# Nanobody variants against an actinomycete DUF1330 protein

The surface covered by this nanobody lies where a helix runs beside a strand in a DUF1330 domain-containing protein from Actinomycetes. The helix presents small side chains among charged ones, and the strand offers a largely nonpolar patch rich in leucine. All structures and all changes in binding described here are computed predictions, and none has been checked by measurement.

Target sequence: MAVDPRGADLARLTEEDPGGPVVMLNLLRFAPDGRSSYEEYSRRAAAFLKRYGGELLYAGDGGTPLVAEDGQAWDAVLLVRYPDRAAFSRMVADPEYQEITGLRSRALAEAVLQPTSPWSPVVNGDHEVRTVSASCEPDHQ

Starting nanobody: QLQLVESGGGLVQAGGSMRLSCAASRNVFFYTLGWHRQAPGKQRELVAKIWLGLPDYADSVKGRFTISRDNTKNTVYLQMNSLKVEDTAVYYCAARFSVLNGPYWGQGTQVTVSS

A model of the two together, with the target as the first chain:
């Protein structure tokens, strides 16, 4: 089962880049005892997220799905925003980051790592104090 | 719903050491955990915070204070060394998740550094 991006996957990520911010969807199923390995990976990955502008927007434990095909259940869901796909690609290509990827790979029995393009341009975490100012026109969405 | 309970404060002589603890009632692994302090007549100020394995410190405490966490106990610690009288304050534990949760505060614990 694939849990890590391969060279062809990363090439496609670059080729299909629409520009702008990317939010990486992480759907995770842990290997036996894999949660502790994923936590250690996360601790070490924090520095690389800072270096490449990554931001954790959401993390949650998966519950029993209300609607799903057999086997479609995940132990955890994370959303991580990067300024663009190039930033994500540079992080993955960083030799220092590659030294810690084994912790992630051993943690996971199955994973989805899927790029998404945000519908809203204001997904930046520093905007919690920028509650739509009175001078900003509301989005009609 | 997230409760934070500080402990470890008290009286200490200048130059001494003290460790503060803050226990969270639920899993806080992805939260930014931190310590703030408020001295009499002053505004509350950030002392130290930690997100995952990445700590950050106020300039006034760098090299003297160390923040750490134990995720199995949902606990964050502040080790305070080389204490100065100006470190006297009520110390508050804080927990914050970026875009989805507001900050949560503990009740505070008094630290008094005597000369």
């Amino acid at each position: 089962m694939a849990v890590d991006p391969r060279g062809a996957d990363l090439a496609r990520l670059t080729e299909e880049d629409p520009g702008g911010p990317v939010v990486m969807l992480n759907l995770l199923r842990f290997a036996p005892d894999g949660r502790s390995s994923y936590e250690e990976y996360s601790r070490r990955a924090a520095a690389f997220l800072k270096r490449y502008g990554g931001e954790l927007l959401y993390a949650g434990d998966g519950g029993t799905p209300l609607v799903a095909e057999d086997g479609q259940a995940w132990d955890a869901v994370l959303l991580v925003r990067y300024p663009d796909r190039a930033a994500f690609s540079r992080m993955v290509a960083d030799p220092e980051y590659q030294e810690i990827t084994g912790l992630r790979s051993r943690a996971l029995a199955e994973a989805v790592l899927q790029p998404t393009s945000p519908w809203s341009p204001v997904v930046n975490g520093d905007h919690e104090v920028r509650t739509v100012s009175a001078s900003c026109e509301p989005d009609h969405q | 719903q997230l409760q934070l309970v500080e402990s470890g404060g008290g009286l200490v002589q200048a130059g001494g050491s003290m460790r503060l603890s803050c226990a969270a009632s639920r899993n806080v692994f992805f939260y930014t955990l931190g310590w703030h302090r408020q001295a009499p007549g002053k505004q509350r100020e950030l002392v130290a915070k930690i997100w995952l394995g990445l700590p950050d410190y106020a300039d006034s405490v760098k090299g003297r204070f160390t923040i750490s966490r134990d995720n199995t106990k949902n606990t964050v610690y502040l080790q305070m060394n080389s204490l100065k009288v100006e470190d006297t304050a009520v110390y508050y534990c804080a927990a914050r998740f970026s875009v989805l949760n507001g900050p949560y505060w503990g009740q505070g614990t008094q630290v008094t550094v005597s000369s």

Residues are numbered sequentially along each chain, without an antibody numbering scheme. At the start, all three binding loops meet the target. In CDR1, binder F29 lies against the helix, and binder F30 reaches target L56, A59 and L78. In CDR2, binder W51, L52 and L54 gather around target A46. In CDR3, binder positions 97 to 100 follow target L56, L57 and Y58. Each design is made from, and compared with, the best one so far, called the parent sequence.

## CDR1 and CDR2 across the helix and strand

Design 1 replaces F with L at position 30 in CDR1 and G with N at position 53 in CDR2. Scoring against the target places its predicted binding far below the parent sequence. In the parent, binder F30 rests on target L56, A59 and L78, while binder G53 only grazes target R43. The variant has no reliable pose from which to read new contacts. Loss of the aromatic ring is a plausible cause, but the two replacements are not separated.

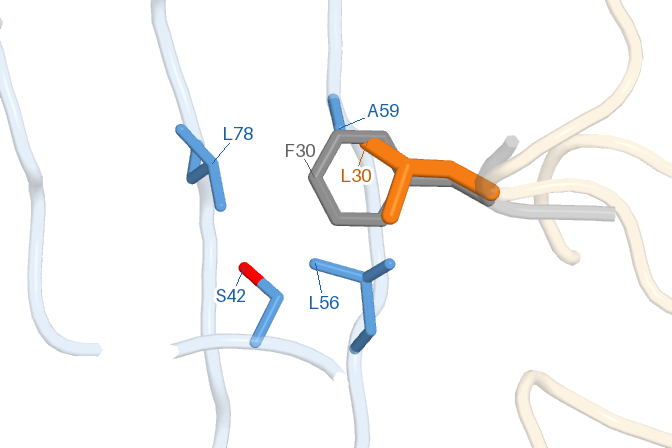
F to L at binder position 30 near target S42, L56, A59 and L78, with the old side chain gray, the new one orange and the target's residues blue. Dashes in these pictures mark polar contacts in a single prediction; the description keeps to bonds found in a majority of the models.

Design 2, F to Y at position 30 with V to S at position 99 in CDR3, is predicted to render the nanobody more potent at binding the target. Binder Y30 keeps the contacts with target L56, A59 and L78 and adds packing and a hydrogen bond to target S42. Tyrosine suits a spot where nonpolar strand residues adjoin a polar helix residue. The pose shifts, and binder position 99 gives up target L57 for a faint touch on P138. Either replacement may supply the gain, and both are carried forward.

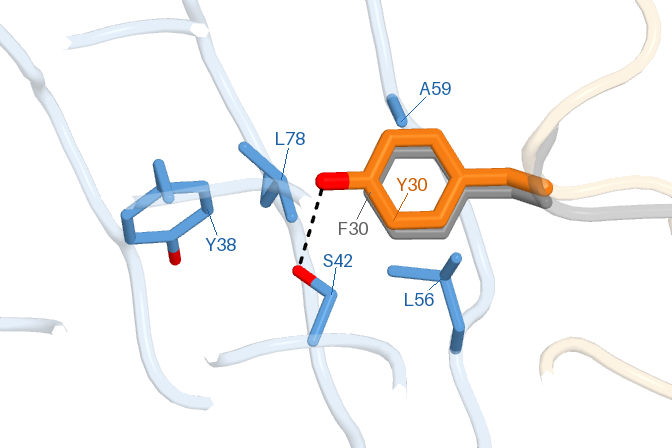
F to Y at binder position 30, among target Y38, S42, L56, A59 and L78.

Design 3, L to Y at position 54 in CDR2: a far worse predicted binder. Binder L54 lies along the helix on target A46, A47 and K50, whereas the tyrosine variant cannot be placed with confidence. Alanines let a partner approach the helix closely, so a longer, rigid ring may not fit where leucine does.

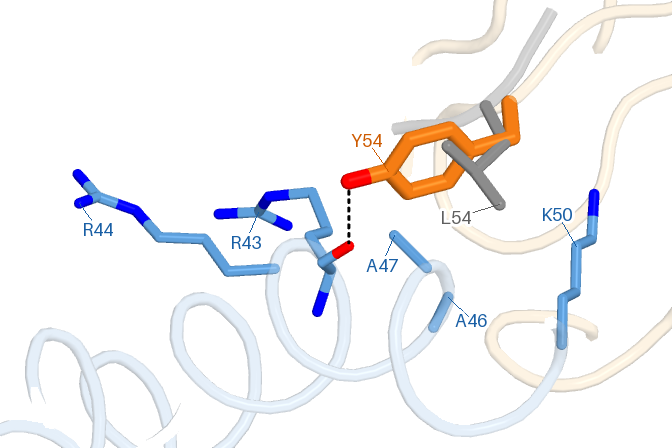
L to Y at binder position 54, beside target A46, A47 and K50.

Design 4 changes W to V at position 51 in CDR2, and scoring puts its predicted binding far beneath the parent sequence. Binder W51 spans target A46, L49 and C136, and with valine no dependable arrangement emerges. Both side chains are hydrophobic, so the likely loss is the reach and broad face of the indole ring.

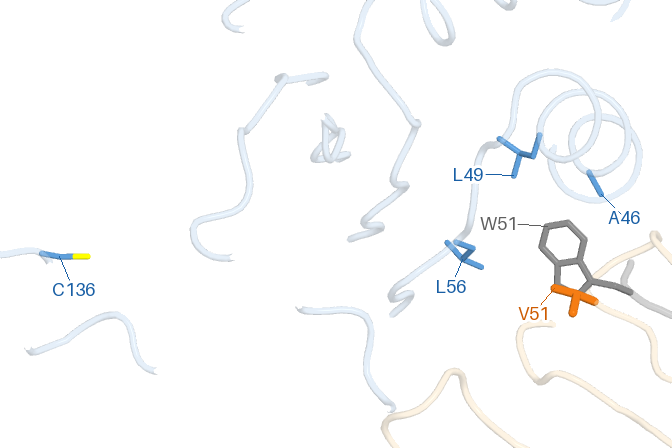
W to V at binder position 51, with target A46, L49, L56 and C136.

Design 5, F to N at position 29 with L to D at position 54, is expected to make the nanobody far less potent at binding. In the parent, binder F29 covers target E39 and S42, and binder L54 sits farther along the same helix. The variant's placement is uncertain. Both replacements put short polar groups where nonpolar ones meet the target, and such groups are costly to remove from water. Either could account for the loss.

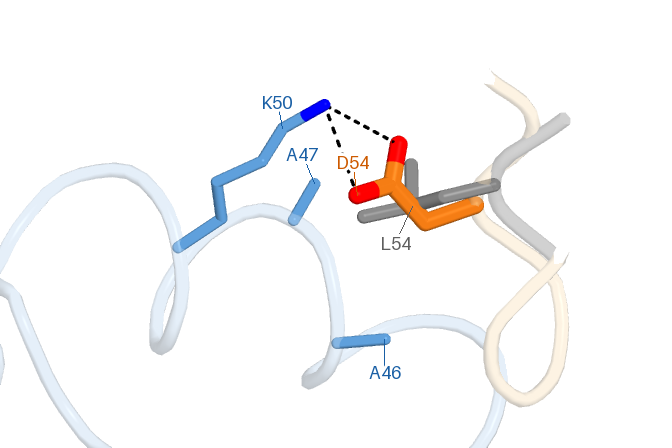
L to D at binder position 54, facing target A46, A47 and K50.

Design 6, Y to H at position 30: a much worse binder in the prediction. Binder Y30 bonds to target S42 and lies against L56, A59 and L78, while histidine yields no trustworthy pose. Histidine is aromatic and can form hydrogen bonds, but its smaller, more polar ring probably covers this patch poorly.

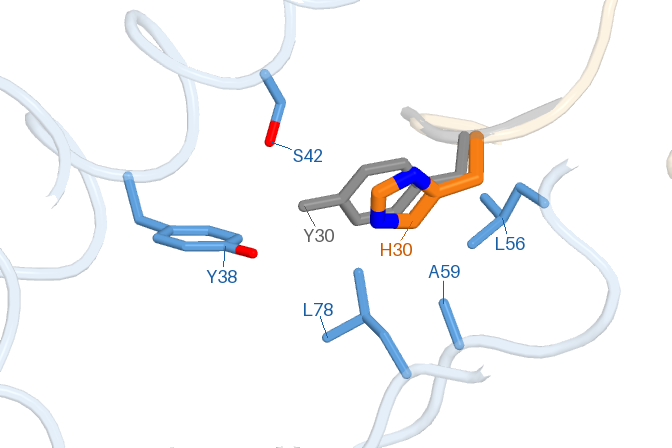
Y to H at binder position 30, with target Y38, S42, L56, A59 and L78.

## CDR3 and CDR1 along the strand

Design 7 changes S to L at position 99. Scoring places it below the parent sequence in predicted binding. Binder S99 only brushes target P138, whereas leucine settles against P138 and Q141 near the target's C terminus. Meanwhile binder F97 loses its contact with target A59. The added contact with the tail may be a poor trade for packing on the strand.

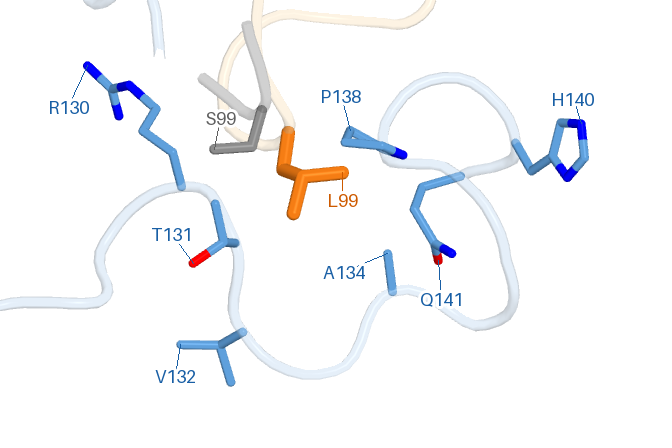
S to L at binder position 99, near target P138, H140 and Q141.

Design 8, S to W at position 98 in CDR3, leaves the nanobody far less potent in modelled binding. Binder S98 makes only light contact with target L56 and L57, and the tryptophan variant finds no convincing position. Light contact need not mean spare room, and a bulky ring here may keep the loop from approaching the strand.

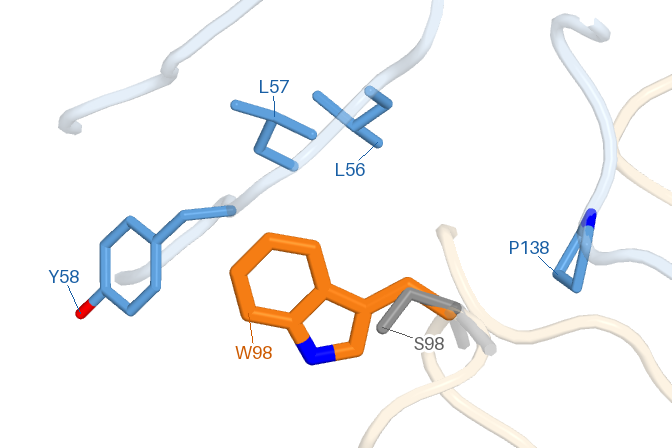
S to W at binder position 98, beside target L56, L57, Y58 and P138.

Design 9, Y to Q at position 30: a far worse computed binder. The variant has no reliable geometry to compare with the parent's. Glutamine could in principle bond to target S42, but it lacks the ring that tyrosine lays against target L56, A59 and L78. This suggests that a polar tip alone is insufficient.

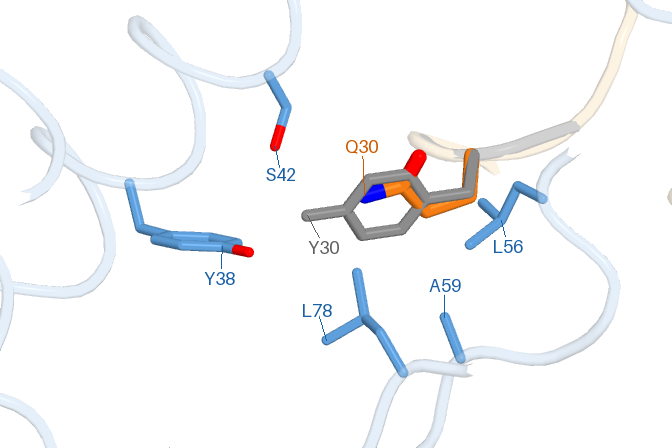
Y to Q at binder position 30, laid onto the parent's pose, with target S42, L56, A59 and L78.

## Polar residues bordering the nonpolar patch

Design 10 changes G to D at position 53 in CDR2. Scoring against the target places its predicted binding above the parent sequence. Glycine scarcely reaches target R43, while aspartate lies against it and forms a salt bridge. The gain belongs to this single replacement, most likely through pairing of opposite charges on the helix. The pose also shifts, and binder S99 now hydrogen bonds to target E55. D53 is carried forward with Y30 and S99.

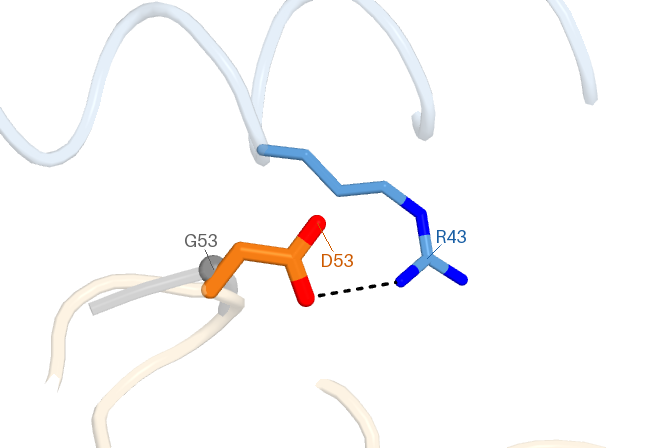
G to D at binder position 53, next to target R43.

Design 11, F to W at position 97 with S to N at position 99, both in CDR3, is predicted to render the nanobody less potent at binding. Binder W97 retains the phenylalanine's contacts with target L56 through A59 and adds a hydrogen bond to the backbone of target L57. However, the pose moves, and binder N99 holds no lasting contact, where serine bonds to target E55 through both backbone and side chain. Losing those bonds may outweigh the new one, although neither replacement is tested alone.

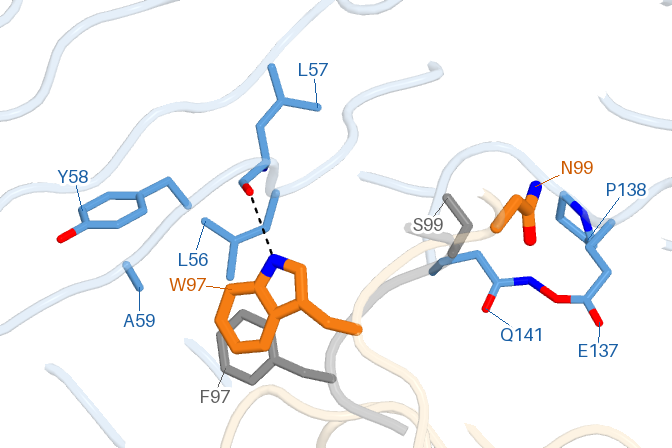
F to W at binder position 97 and S to N at position 99, with target L56 through A59, E137, P138 and Q141.

## The aromatic and leucine contacts of CDR1 and CDR2

Design 12, F to R at position 29 with L to T at position 52: a far worse predicted binder. In the parent, binder F29 covers target E39, S42 and R43, and binder L52 covers target S42, R43 and A46. The variant's pose is unresolved. Arginine might pair with target E39 but would also approach the positive R43, and threonine offers less nonpolar surface than leucine. Their shares in the loss are unknown.

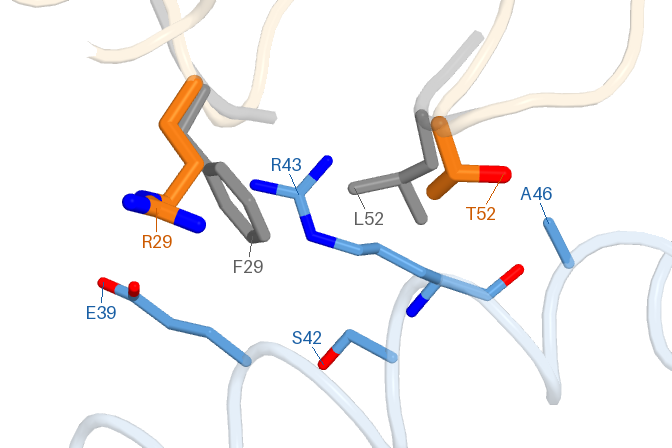
F to R at binder position 29 and L to T at position 52, laid onto the parent's pose beside target E39, S42, R43 and A46.

Design 13 repeats Y to Q at position 30, now in a parent sequence containing D53. Scoring again puts its predicted binding far below the parent. Here binder Y30 bonds to target S42 and contacts L56 and A59, and glutamine again gives no dependable pose. The salt bridge on the helix apparently cannot make up for the missing ring.

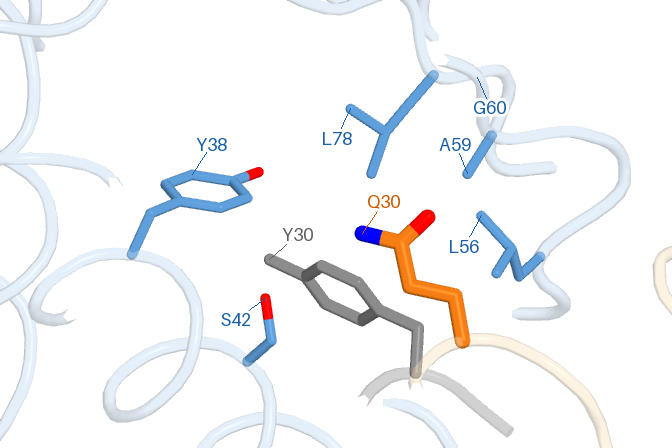
Y to Q at binder position 30, among target Y38, S42, L56, A59, G60 and L78.

Design 14, Y to L at position 30 with W to Y at position 51, is computed to make the nanobody far less potent at binding. Both parent residues link helix to strand, binder Y30 from target S42 to L56 and A59, and binder W51 from target A46 and L49 to L56. The variant cannot be positioned reliably. Each replacement shrinks a large aromatic side chain, and leucine also lacks the hydroxyl, so both may contribute.

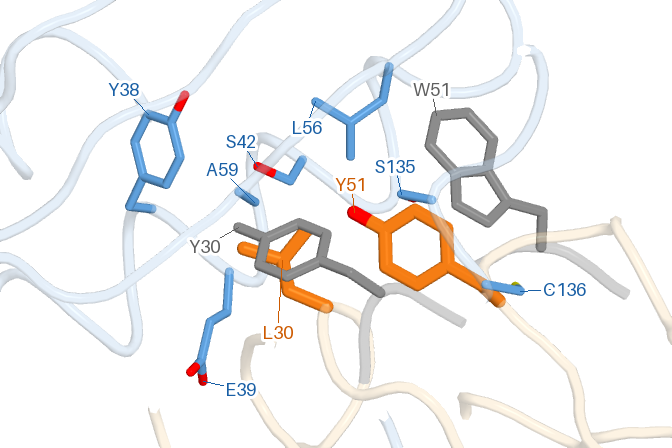
Y to L at binder position 30 and W to Y at position 51, near target S42, L56, A59 and C136.

## CDR3 at the strand

Design 15, F to M at position 97 with G to P at position 102, both in CDR3: a better predicted binder. Binder F97 lies across target L56 through A59, whereas methionine only skims L56, L57 and A59. Binder position 102 has no persistent target contact before or after. The pose shifts, and binder Y30 regains target L78. The contacts at the replaced positions do not explain the gain. Proline may stiffen the loop, or flexible methionine may let CDR1 seat better. Both replacements join the parent sequence.

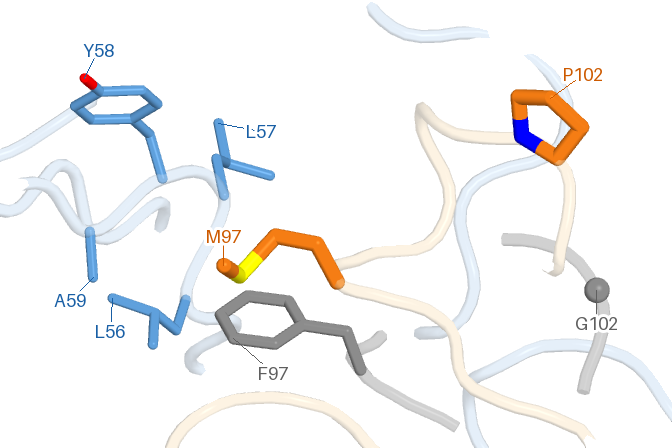
F to M at binder position 97 and G to P at position 102, with target L56, L57, Y58 and A59.

Design 16 changes S to D at position 98, and scoring places it far below the parent sequence in predicted binding. Both serine and aspartate rest on target L57. As the pose shifts, binder M97 gains packing against target Y58 and A59, while binder L100 loses target L57. These exchanges do not readily explain so large a drop. A carboxylate may be unwelcome beside a leucine and near the negative target E55.

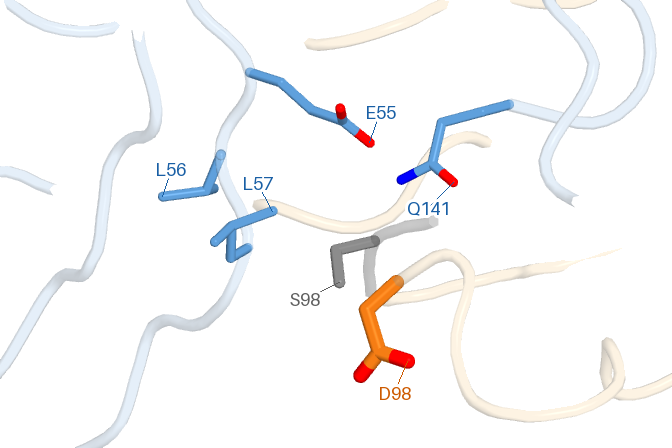
S to D at binder position 98, near target E55, L56, L57 and Q141.

## The helix around target S42

Design 17, Y to R at position 30, is expected to leave the nanobody much less potent at binding. Binder Y30 joins target S42 to the L56, A59 and L78 patch, and arginine produces no credible pose. It has length and hydrogen bond donors, but would bring a charge into mostly nonpolar surroundings. The variants at this position together suggest a preference for a six-membered aromatic ring.

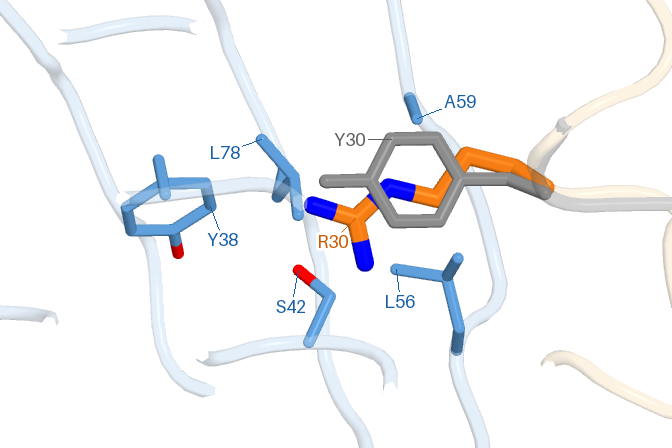
Y to R at binder position 30, laid onto the parent's pose, with target Y38, S42, L56, A59 and L78.

Design 18, L to D at position 52 with D to Q at position 56, both in CDR2: a far worse modelled binder. Binder L52 sits on target S42, R43 and A46, while binder D56 has no regular contact with the target. The variant's placement is too uncertain to interpret. Position 52 is the likelier cause, since aspartate removes nonpolar packing and adds a charge beside binder D53, but its effect is not isolated.

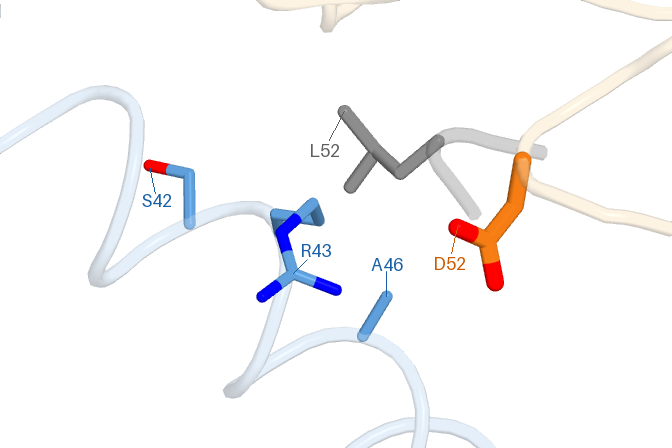
L to D at binder position 52, facing target S42, R43 and A46.

## The whole interface

Design 15 ranks highest in the series. It has a confidently modelled interface and is predicted to bind far better than the starting nanobody, from which it differs by Y30, D53, M97, S99 and P102.

Final sequence: QLQLVESGGGLVQAGGSMRLSCAASRNVFYYTLGWHRQAPGKQRELVAKIWLDLPDYADSVKGRFTISRDNTKNTVYLQMNSLKVEDTAVYYCAARMSSLNPPYWGQGTQVTVSS

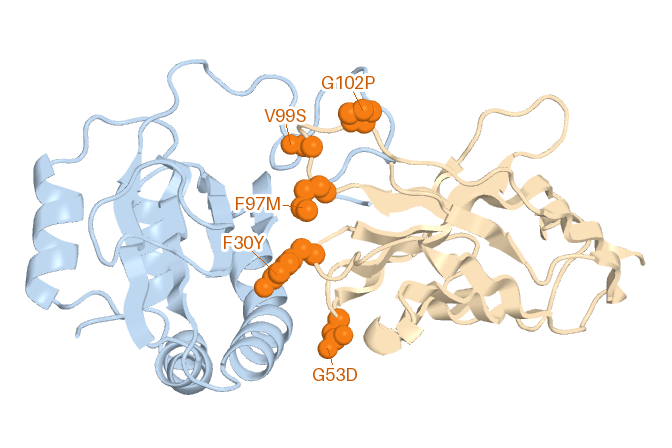
The whole final complex, with the target pale blue, the binder pale orange and the side chains that differ from the start as orange spheres.

The predictions favor large aromatic side chains that link the target's helix and strand. At binder position 30, tyrosine covers target L56, A59 and L78 while bonding to S42. At binder position 51, tryptophan spans target A46, L49 and L56. Along the helix, the favored design keeps nonpolar binder F29, L52 and L54, although positions 29 and 52 are changed only alongside others. An aspartate at binder position 53 complements target R43.

On the strand, the predictions favor small, neutral serines at binder positions 98 and 99, the latter bonding to target E55, with binder L100 against target L57 and V122. Binder M97 and P102 are supported only as a pair. The changes to avoid, by these predictions, are smaller or charged substitutes for the ring at binder position 30, a small side chain at 51, a bulky ring at 54, bulk or negative charge at 98, and leucine at 99. Polar replacements for the nonpolar residues covering the helix are probably best avoided too.